Student: How does a nanobody grip a site where greasy side chains lie beside a cluster of acids? The target is a structural protein from an Alphaportoglobovirus.

Target: MQIPEENAKKFVTEIDKAPMQEKIAILKVYLQAKGVQLRDADAVFYTKFEHGKMLVQRFAFIYDNYAIMISLIGTKVVKGIIRLDQEGLKLINELFSHEEEEPNEKH

Starting nanobody: QVQLVESGGALVQPGGSLRLSCAASGFTSPISSMRWYRQAPGKEREWVAGMIRITGSTSYEDSVKGRFTISRDDARNTVYLQMNSLKPEDTAVYYCNVISRRIYWGQGTQVTVSS

Predicted starting complex, target first:
Amino acid sequence: MQIPEENAKKFVTEIDKAPMQEKIAILKVYLQAKGVQLRDADAVFYTKFEHGKMLVQRFAFIYDNYAIMISLIGTKVVKGIIRLDQEGLKLINELFSHEEEEPNEKH
Amino acid sequence: QVQLVESGGALVQPGGSLRLSCAASGFTSPISSMRWYRQAPGKEREWVAGMIRITGSTSYEDSVKGRFTISRDDARNTVYLQMNSLKPEDTAVYYCNVISRRIYWGQGTQVTVSS
């Protein structure tokens, strides 16, 4: 089922603006409208970047031995499944690298 | 700094048992998942077992199901792999793997099952 492009753009914009927990909630509503349903994940990684003037927002939903990758390329939804073997975990680390090192952050 | 240190690897006879440990330290964010992988000579590293921290749910590769048990001690921040009924095909370097805000690996411990 398709939704109007204007409404799709609003979802993508609200996902971009929202804090992480709201991003996931809004994303799940958008995915359901696109016919995609996700169960609750134990961890979710997020990154975004621009290619040309198109916003790409990428999520990795982590489960036991697999992850579901959701990429929003503008308003287009691309879904992938990644086995969490050595190669898949390496890919997730590369795609969702963080600016700061997790260990030894001073507070 | 985050550190994962495996121990417990040894040479054992077929049918024997070993208990591997992975001591975790230096995490500033919650751990989501704790896992064991193994890499046999000339093969790619592959998933063996996993545990989801919050639910305690466990899962296993088919070839080890019923023989291996993953467990944890939250007070010591340590995950274990109890390996029973060991076979020569279980020979590998075993790696601890932790998913938190990032994905971390230990350096591995050698398990050799041979007569």
């Amino acid at each position: 089922m398709q939704i109007p492009e204007e409404n799709a753009k609003k979802f993508v914009t609200e996902i971009d603006k929202a804090p992480m927990q709201e991003k996931i909630a809004i994303l799940k509503v958008y995915l359901q409208a696109k016919g995609v349903q996700l169960r609750d994940a134990d961890a979710v990684f997020y990154t975004k970047f621009e290619h040309g003037k198109m916003l790409v927002q990428r999520f990795a939903f982590i489960y036991d031995n697999y992850a579901i990758m959701i990429s929003l390329i503008g308003t287009k939804v691309v879904k992938g499944i990644i086995r969490l073997d050595q190669e898949g975990l390496k890919l997730i680390n590369e795609l969702f690298s963080h600016e700061e090192e997790e260990p030894n952050e001073k507070h | 700094q985050v550190q994962l240190v495996e121990s417990g690897g040894a040479l054992v006879q077929p049918g024997g048992s070993l208990r591997l440990s992975c001591a975790a330290s230096g995490f500033t964010s919650p751990i989501s998942s704790m896992r064991w992988y193994r890499q046999a000579p000339g093969k790619e590293r592959e998933w063996v077992a996993g545990m989801i921290r919050i639910t305690g749910s466990t899962s296993y590769e088919d070839s080890v199901k019923g023989r291996f048990t993953i467990s944890r001690d939250d007070a010591r921040n340590t995950v274990y792999l109890q390996m029973n009924s060991l076979k020569p095909e279980d020979t590998a370097v075993y790696y601890c793997n932790v998913i938190s805000r990032r994905i971390y690996w230990g350096q591995g411990t050698q398990v050799t099952v041979s007569s």

Tutor: It has to cover nonpolar surface, such as the target's Phe45, Leu89 and Ile92, without stranding the charges on its Asp42 and Asp64. Every structure and binding outcome here is computed, not measured. Numbering is sequential along each chain, with no antibody scheme.

Student: What does S57R+I99L+I103F do?

Tutor: It is predicted to strengthen binding and becomes the baseline. In CDR3, Leu99 packs against the target's Phe45, which isoleucine only grazed. Phe103 trades the target's Phe45 for Ile62, keeping Leu89, Ile92 and a backbone hydrogen bond to Asn93. Arg57 in CDR2 just reaches the target's Asp64. The pose also shifts, so no single replacement can take the credit.

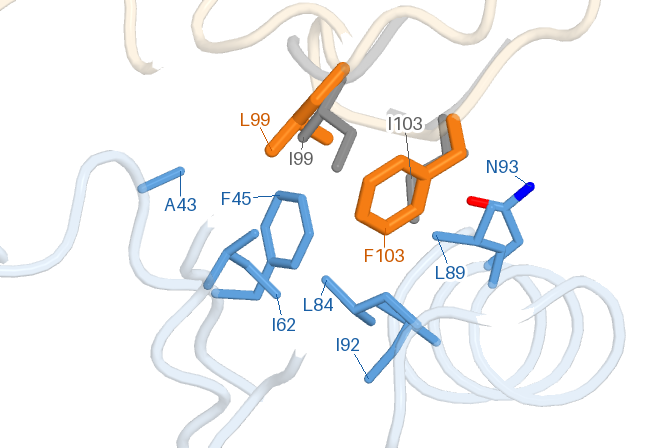
I103F and I99L near the target's Phe45, Ile62, Leu89 and Ile92, with old side chains gray, new ones orange and target residues blue. Only one of the repeated predictions is pictured each time, with dashes for its possible hydrogen bonds; the description keeps to bonds found in a majority of the models.

Student: And S32L+R35L+L99I?

Tutor: That variant scores far below the baseline, with no reliable binding mode. Ser32 had no steady contact, but Arg35, also in CDR1, hydrogen-bonded to the backbone of the target's Tyr63 and Asp64, which a leucine side chain cannot do. Position 99 changes too, so the cause is ambiguous.

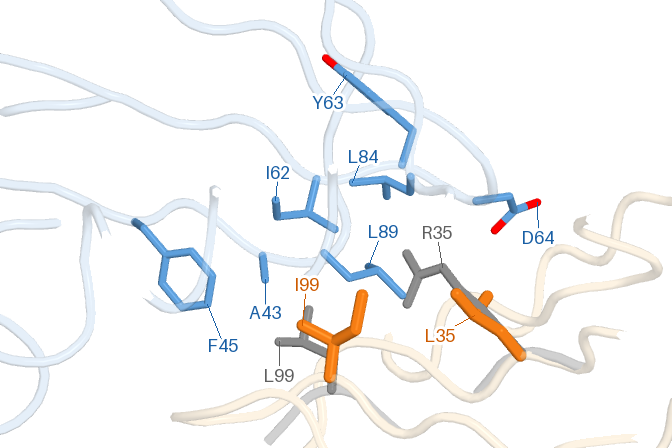
R35L and L99I laid onto the baseline's pose, near the target's Phe45, Tyr63 and Asp64.

Student: What about L99I alone?

Tutor: It ranks far lower, and the complex becomes uncertain. Isoleucine branches closer to the backbone and may fit poorly against the target's Phe45. The starting design accommodated it, so the preference seems to depend on the surrounding residues.

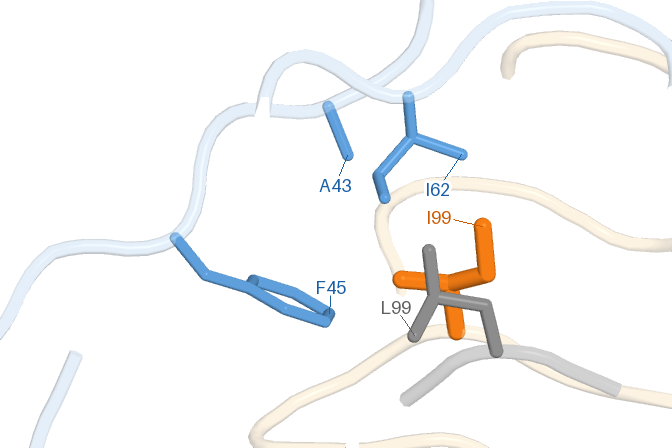
L99I beside the target's Ala43, Phe45 and Ile62.

Student: Suppose we take L99G.

Tutor: It is expected to be a much weaker binder, with no dependable pose. Glycine removes the side chain that lay against the target's Phe45, and may loosen the loop.

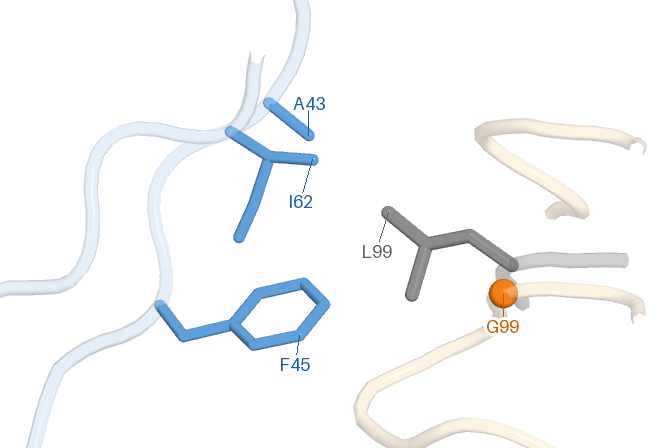
L99G beside the target's Ala43, Phe45 and Ile62.

Student: How does S33Y+G50S+S59L fare?

Tutor: It underperforms badly in silico, and its placement is unresolved. The binder's Ser33 and Gly50 had no steady contacts, while Ser59 in CDR2 hydrogen-bonded to the target's Asp64. Losing that bond or crowding the interface could each be responsible.

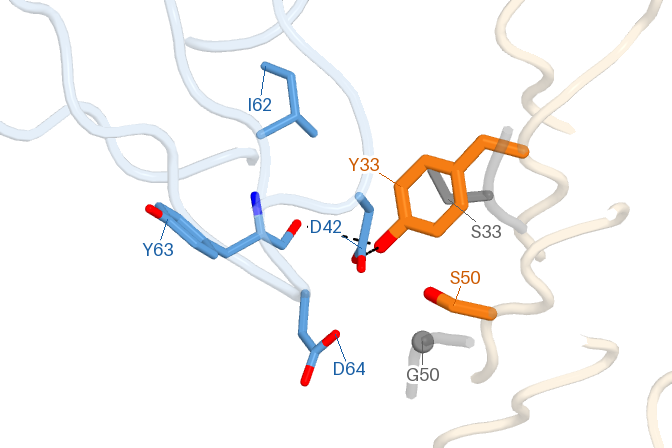
S33Y and G50S near the target's Asp42, Tyr63 and Asp64.

Student: What happens with R35G?

Tutor: It is predicted to weaken binding sharply, leaving no trustworthy pose. This isolates Arg35, and suggests that its hydrogen bonds to the target backbone at Tyr63 and Asp64 anchor the nanobody.

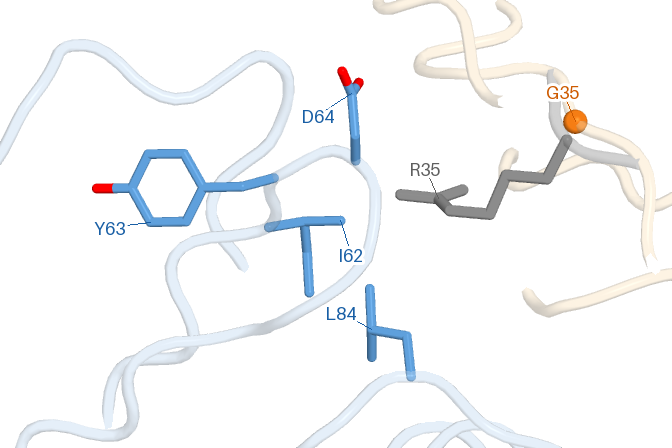
R35G laid onto the baseline's pose, near the target's Tyr63 and Asp64.

Student: And S33A+T55N+F103I?

Tutor: It ranks far lower, without a convincing complex. The binder's Ser33 and Thr55 lacked steady contacts, whereas Phe103 covered the target's Ile62, Leu89 and Ile92. Losing that ring is the likeliest cause, though it isn't isolated.

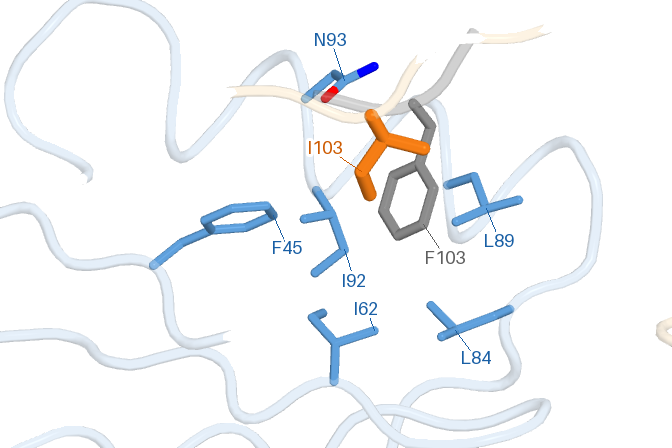
F103I among the target's Ile62, Leu89 and Ile92.

Student: What does G50K+I54R+R101N give?

Tutor: It scores about level with the baseline, which stays. In CDR2, Lys50 adds salt bridges to the target's Asp42 and Asp64, while Arg54 finds no steady partner. Asn101 in CDR3 gives up arginine's contact with the target's Glu100 and only brushes Phe45. Gains and losses may cancel, or the cost of stripping water from the charges may offset the bridges.

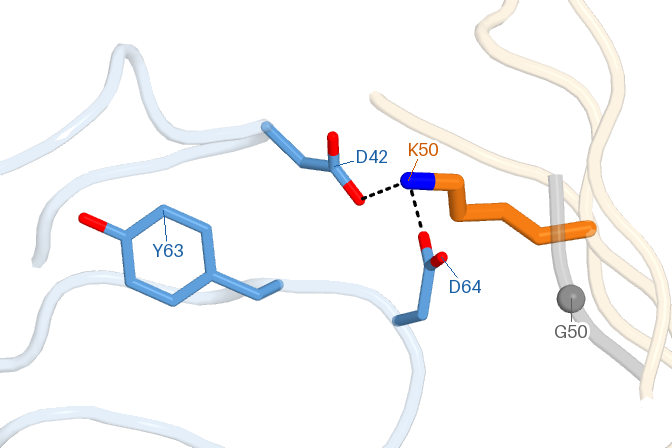
G50K near the target's Asp42 and Asp64.

Student: How about F103Y?

Tutor: It falls far below the baseline in rank, and no clear pose emerges. Phenylalanine sat against the target's Ile62, Leu89 and Ile92, where an added hydroxyl would probably be buried without a partner.

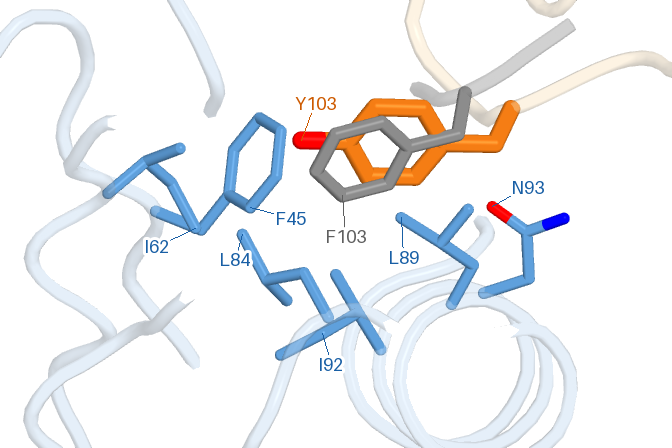
F103Y among the target's Ile62, Leu89 and Ile92.

Student: And S32I+S59K+F103T?

Tutor: It is expected to bind much more weakly, with no settled position on the target. Small, polar threonine is an unlikely substitute for the binder's Phe103. However, Ser59 also goes, with its bond to the target's Asp64, and noncontacting Ser32 changes, so the blame can't be assigned.

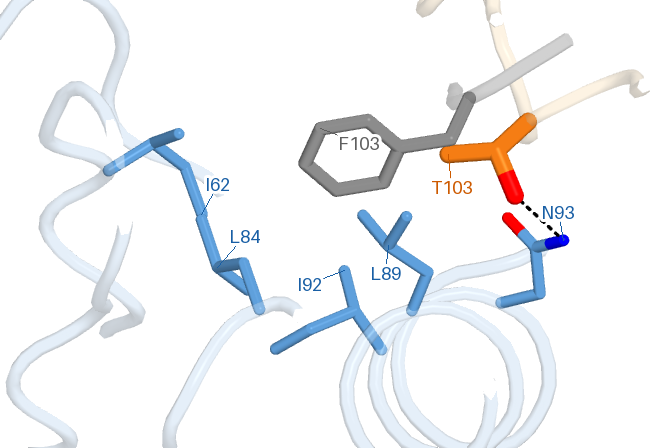
F103T among the target's Ile62, Leu89 and Ile92.

Student: What does L99F do?

Tutor: It scores below the baseline. The ring still packs against the target's Phe45, as leucine did, so the contacts don't explain the drop. Its bulk may fit less comfortably.

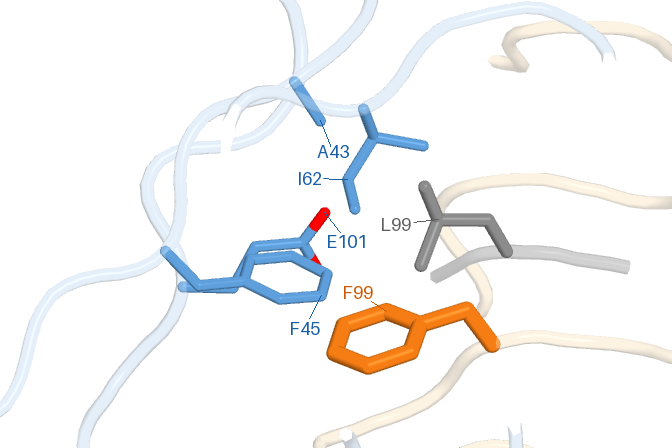
L99F beside the target's Ala43, Phe45 and Ile62.

Student: And I52V, in CDR2?

Tutor: It outperforms the baseline in silico and is carried forward. Both side chains lie against the target's Asp42, so the contacts offer no clear reason. Perhaps the shorter one sits more easily there.

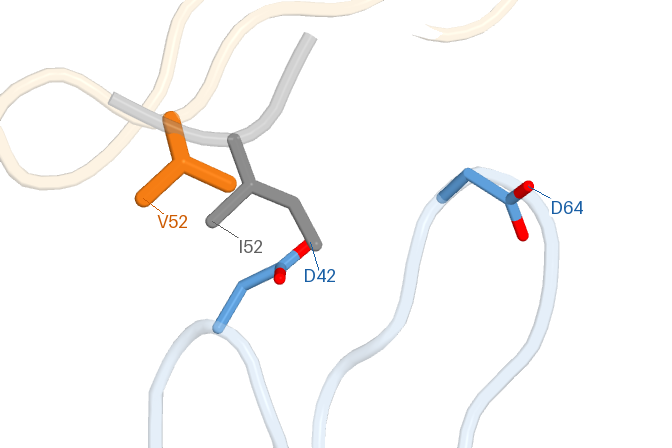
I52V near the target's Asp42 and Asp64.

Student: What about S33L, in CDR1?

Tutor: It is predicted to strengthen binding greatly and becomes the baseline. Serine had no steady contact, but leucine packs against the target's Asp42, plausibly filling a gap along its carbon atoms. The binder's Phe103 also moves onto the target's Phe45 and off Ile62, so the benefit may extend beyond one contact.

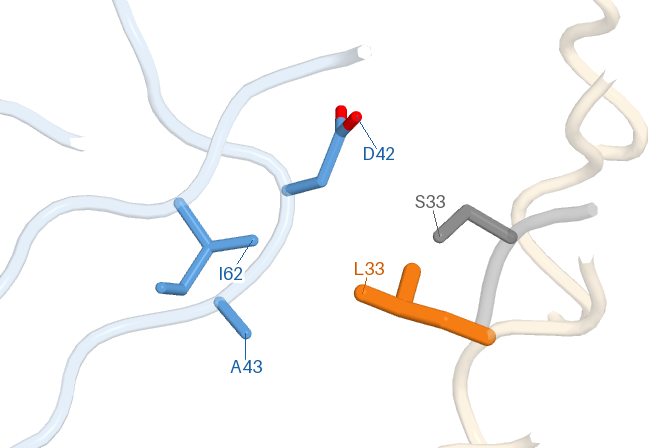
S33L near the target's Asp42, Ala43 and Ile62.

Student: How does S59H compare?

Tutor: It ranks about the same and isn't kept. Serine hydrogen-bonded to the target's Asp64, whereas histidine bonds to Asp42 and rests against Asp64. Meanwhile the binder's Arg57 loses its salt bridge to Asp64, so this looks like an even trade.

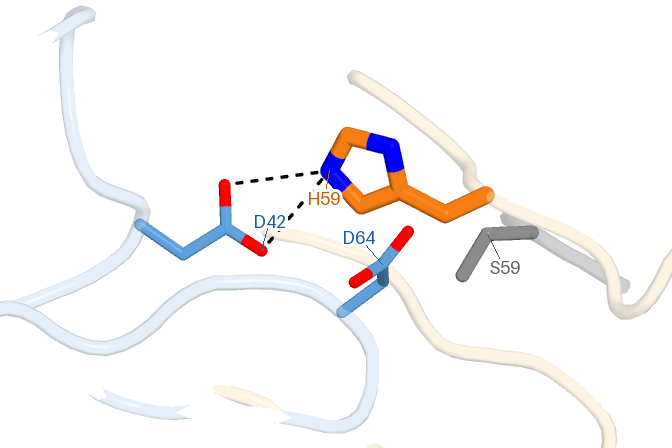
S59H near the target's Asp42 and Asp64.

Student: And S29W?

Tutor: Predicted binding is essentially unchanged, so serine stays. Neither residue at this CDR1 position holds a steady contact, and a large ring seems to add little without a surface to cover.

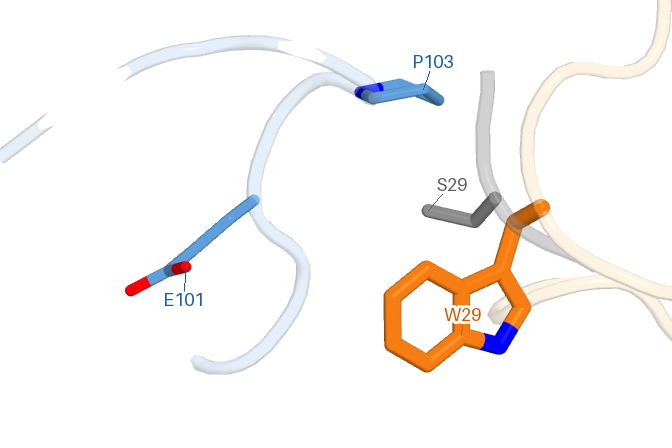
S29W with the target's Glu101 and Pro103.

Student: What comes of F103W?

Tutor: It is expected to be a weaker binder than the baseline. Tryptophan keeps the target's Leu89, Ile92 and the backbone bond to Asn93. It gains packing on Ile62 and Asn93 but loses Phe45, which suggests that the larger ring fits differently and less well.

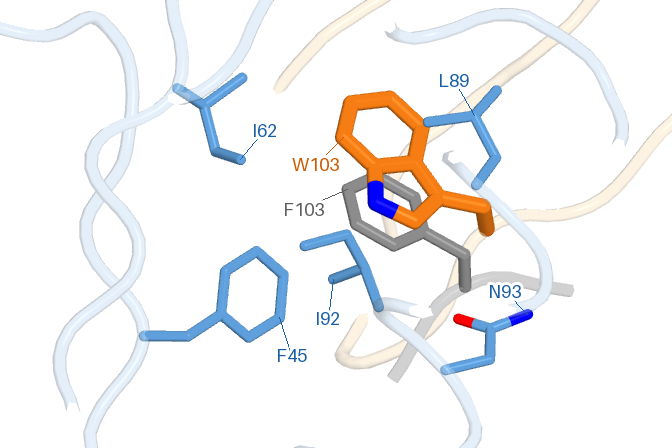
F103W among the target's Phe45, Ile62, Leu89, Ile92 and Asn93.

Student: And T28H?

Tutor: It scores on a par with the baseline and isn't adopted. Neither threonine nor histidine at this CDR1 position engages the target steadily, which probably explains the tie.

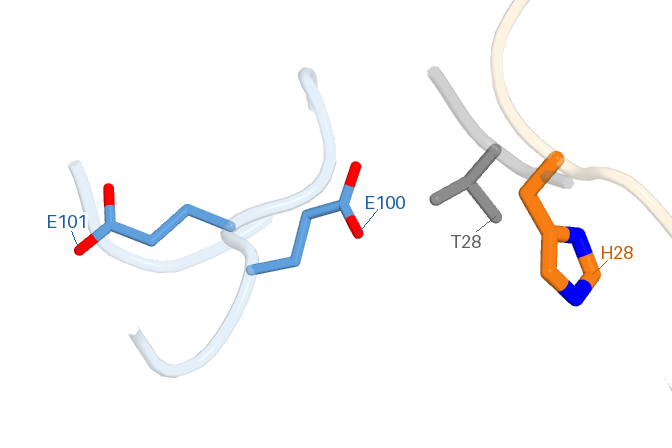
T28H with the target's Glu100 and Glu101.

Student: Which design comes out best overall?

Tutor: The one carrying S33L+I52V+S57R+I99L+I103F. It ranks far higher than the start, and its interface is predicted with confidence.

Final nanobody: QVQLVESGGALVQPGGSLRLSCAASGFTSPISLMRWYRQAPGKEREWVAGMVRITGRTSYEDSVKGRFTISRDDARNTVYLQMNSLKPEDTAVYYCNVLSRRFYWGQGTQVTVSS

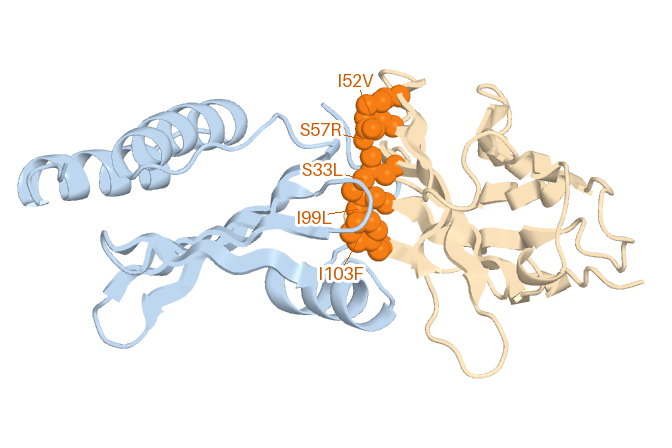
The final complex, with the target pale blue, the binder pale orange and side chains that differ from the start as orange spheres.

Student: So what does this target want from a binder?

Tutor: The predictions favor closely fitted nonpolar side chains in CDR3: Leu99 against the target's Phe45, and Phe103 across Phe45, Leu89 and Ile92, with a backbone bond to Asn93. At the target's Asp42, they favor packing from the binder's Leu33 and a compact Val52.

They also favor keeping the binder's Arg35 bonded to the target backbone at Tyr63 and Asp64. The binder's Arg57 pairs with both aspartates, though its contribution is never isolated, and serine or histidine at 59 supplies a hydrogen bond. Framework residues Tyr37, Arg45, Trp47 and Trp105 complete the modelled interface.

The replacements to avoid are glycine at 35, isoleucine, glycine or phenylalanine at 99, and tyrosine or tryptophan at 103. Added bulk at 28 or 29 brings no predicted gain, and extra salt bridges don't guarantee one.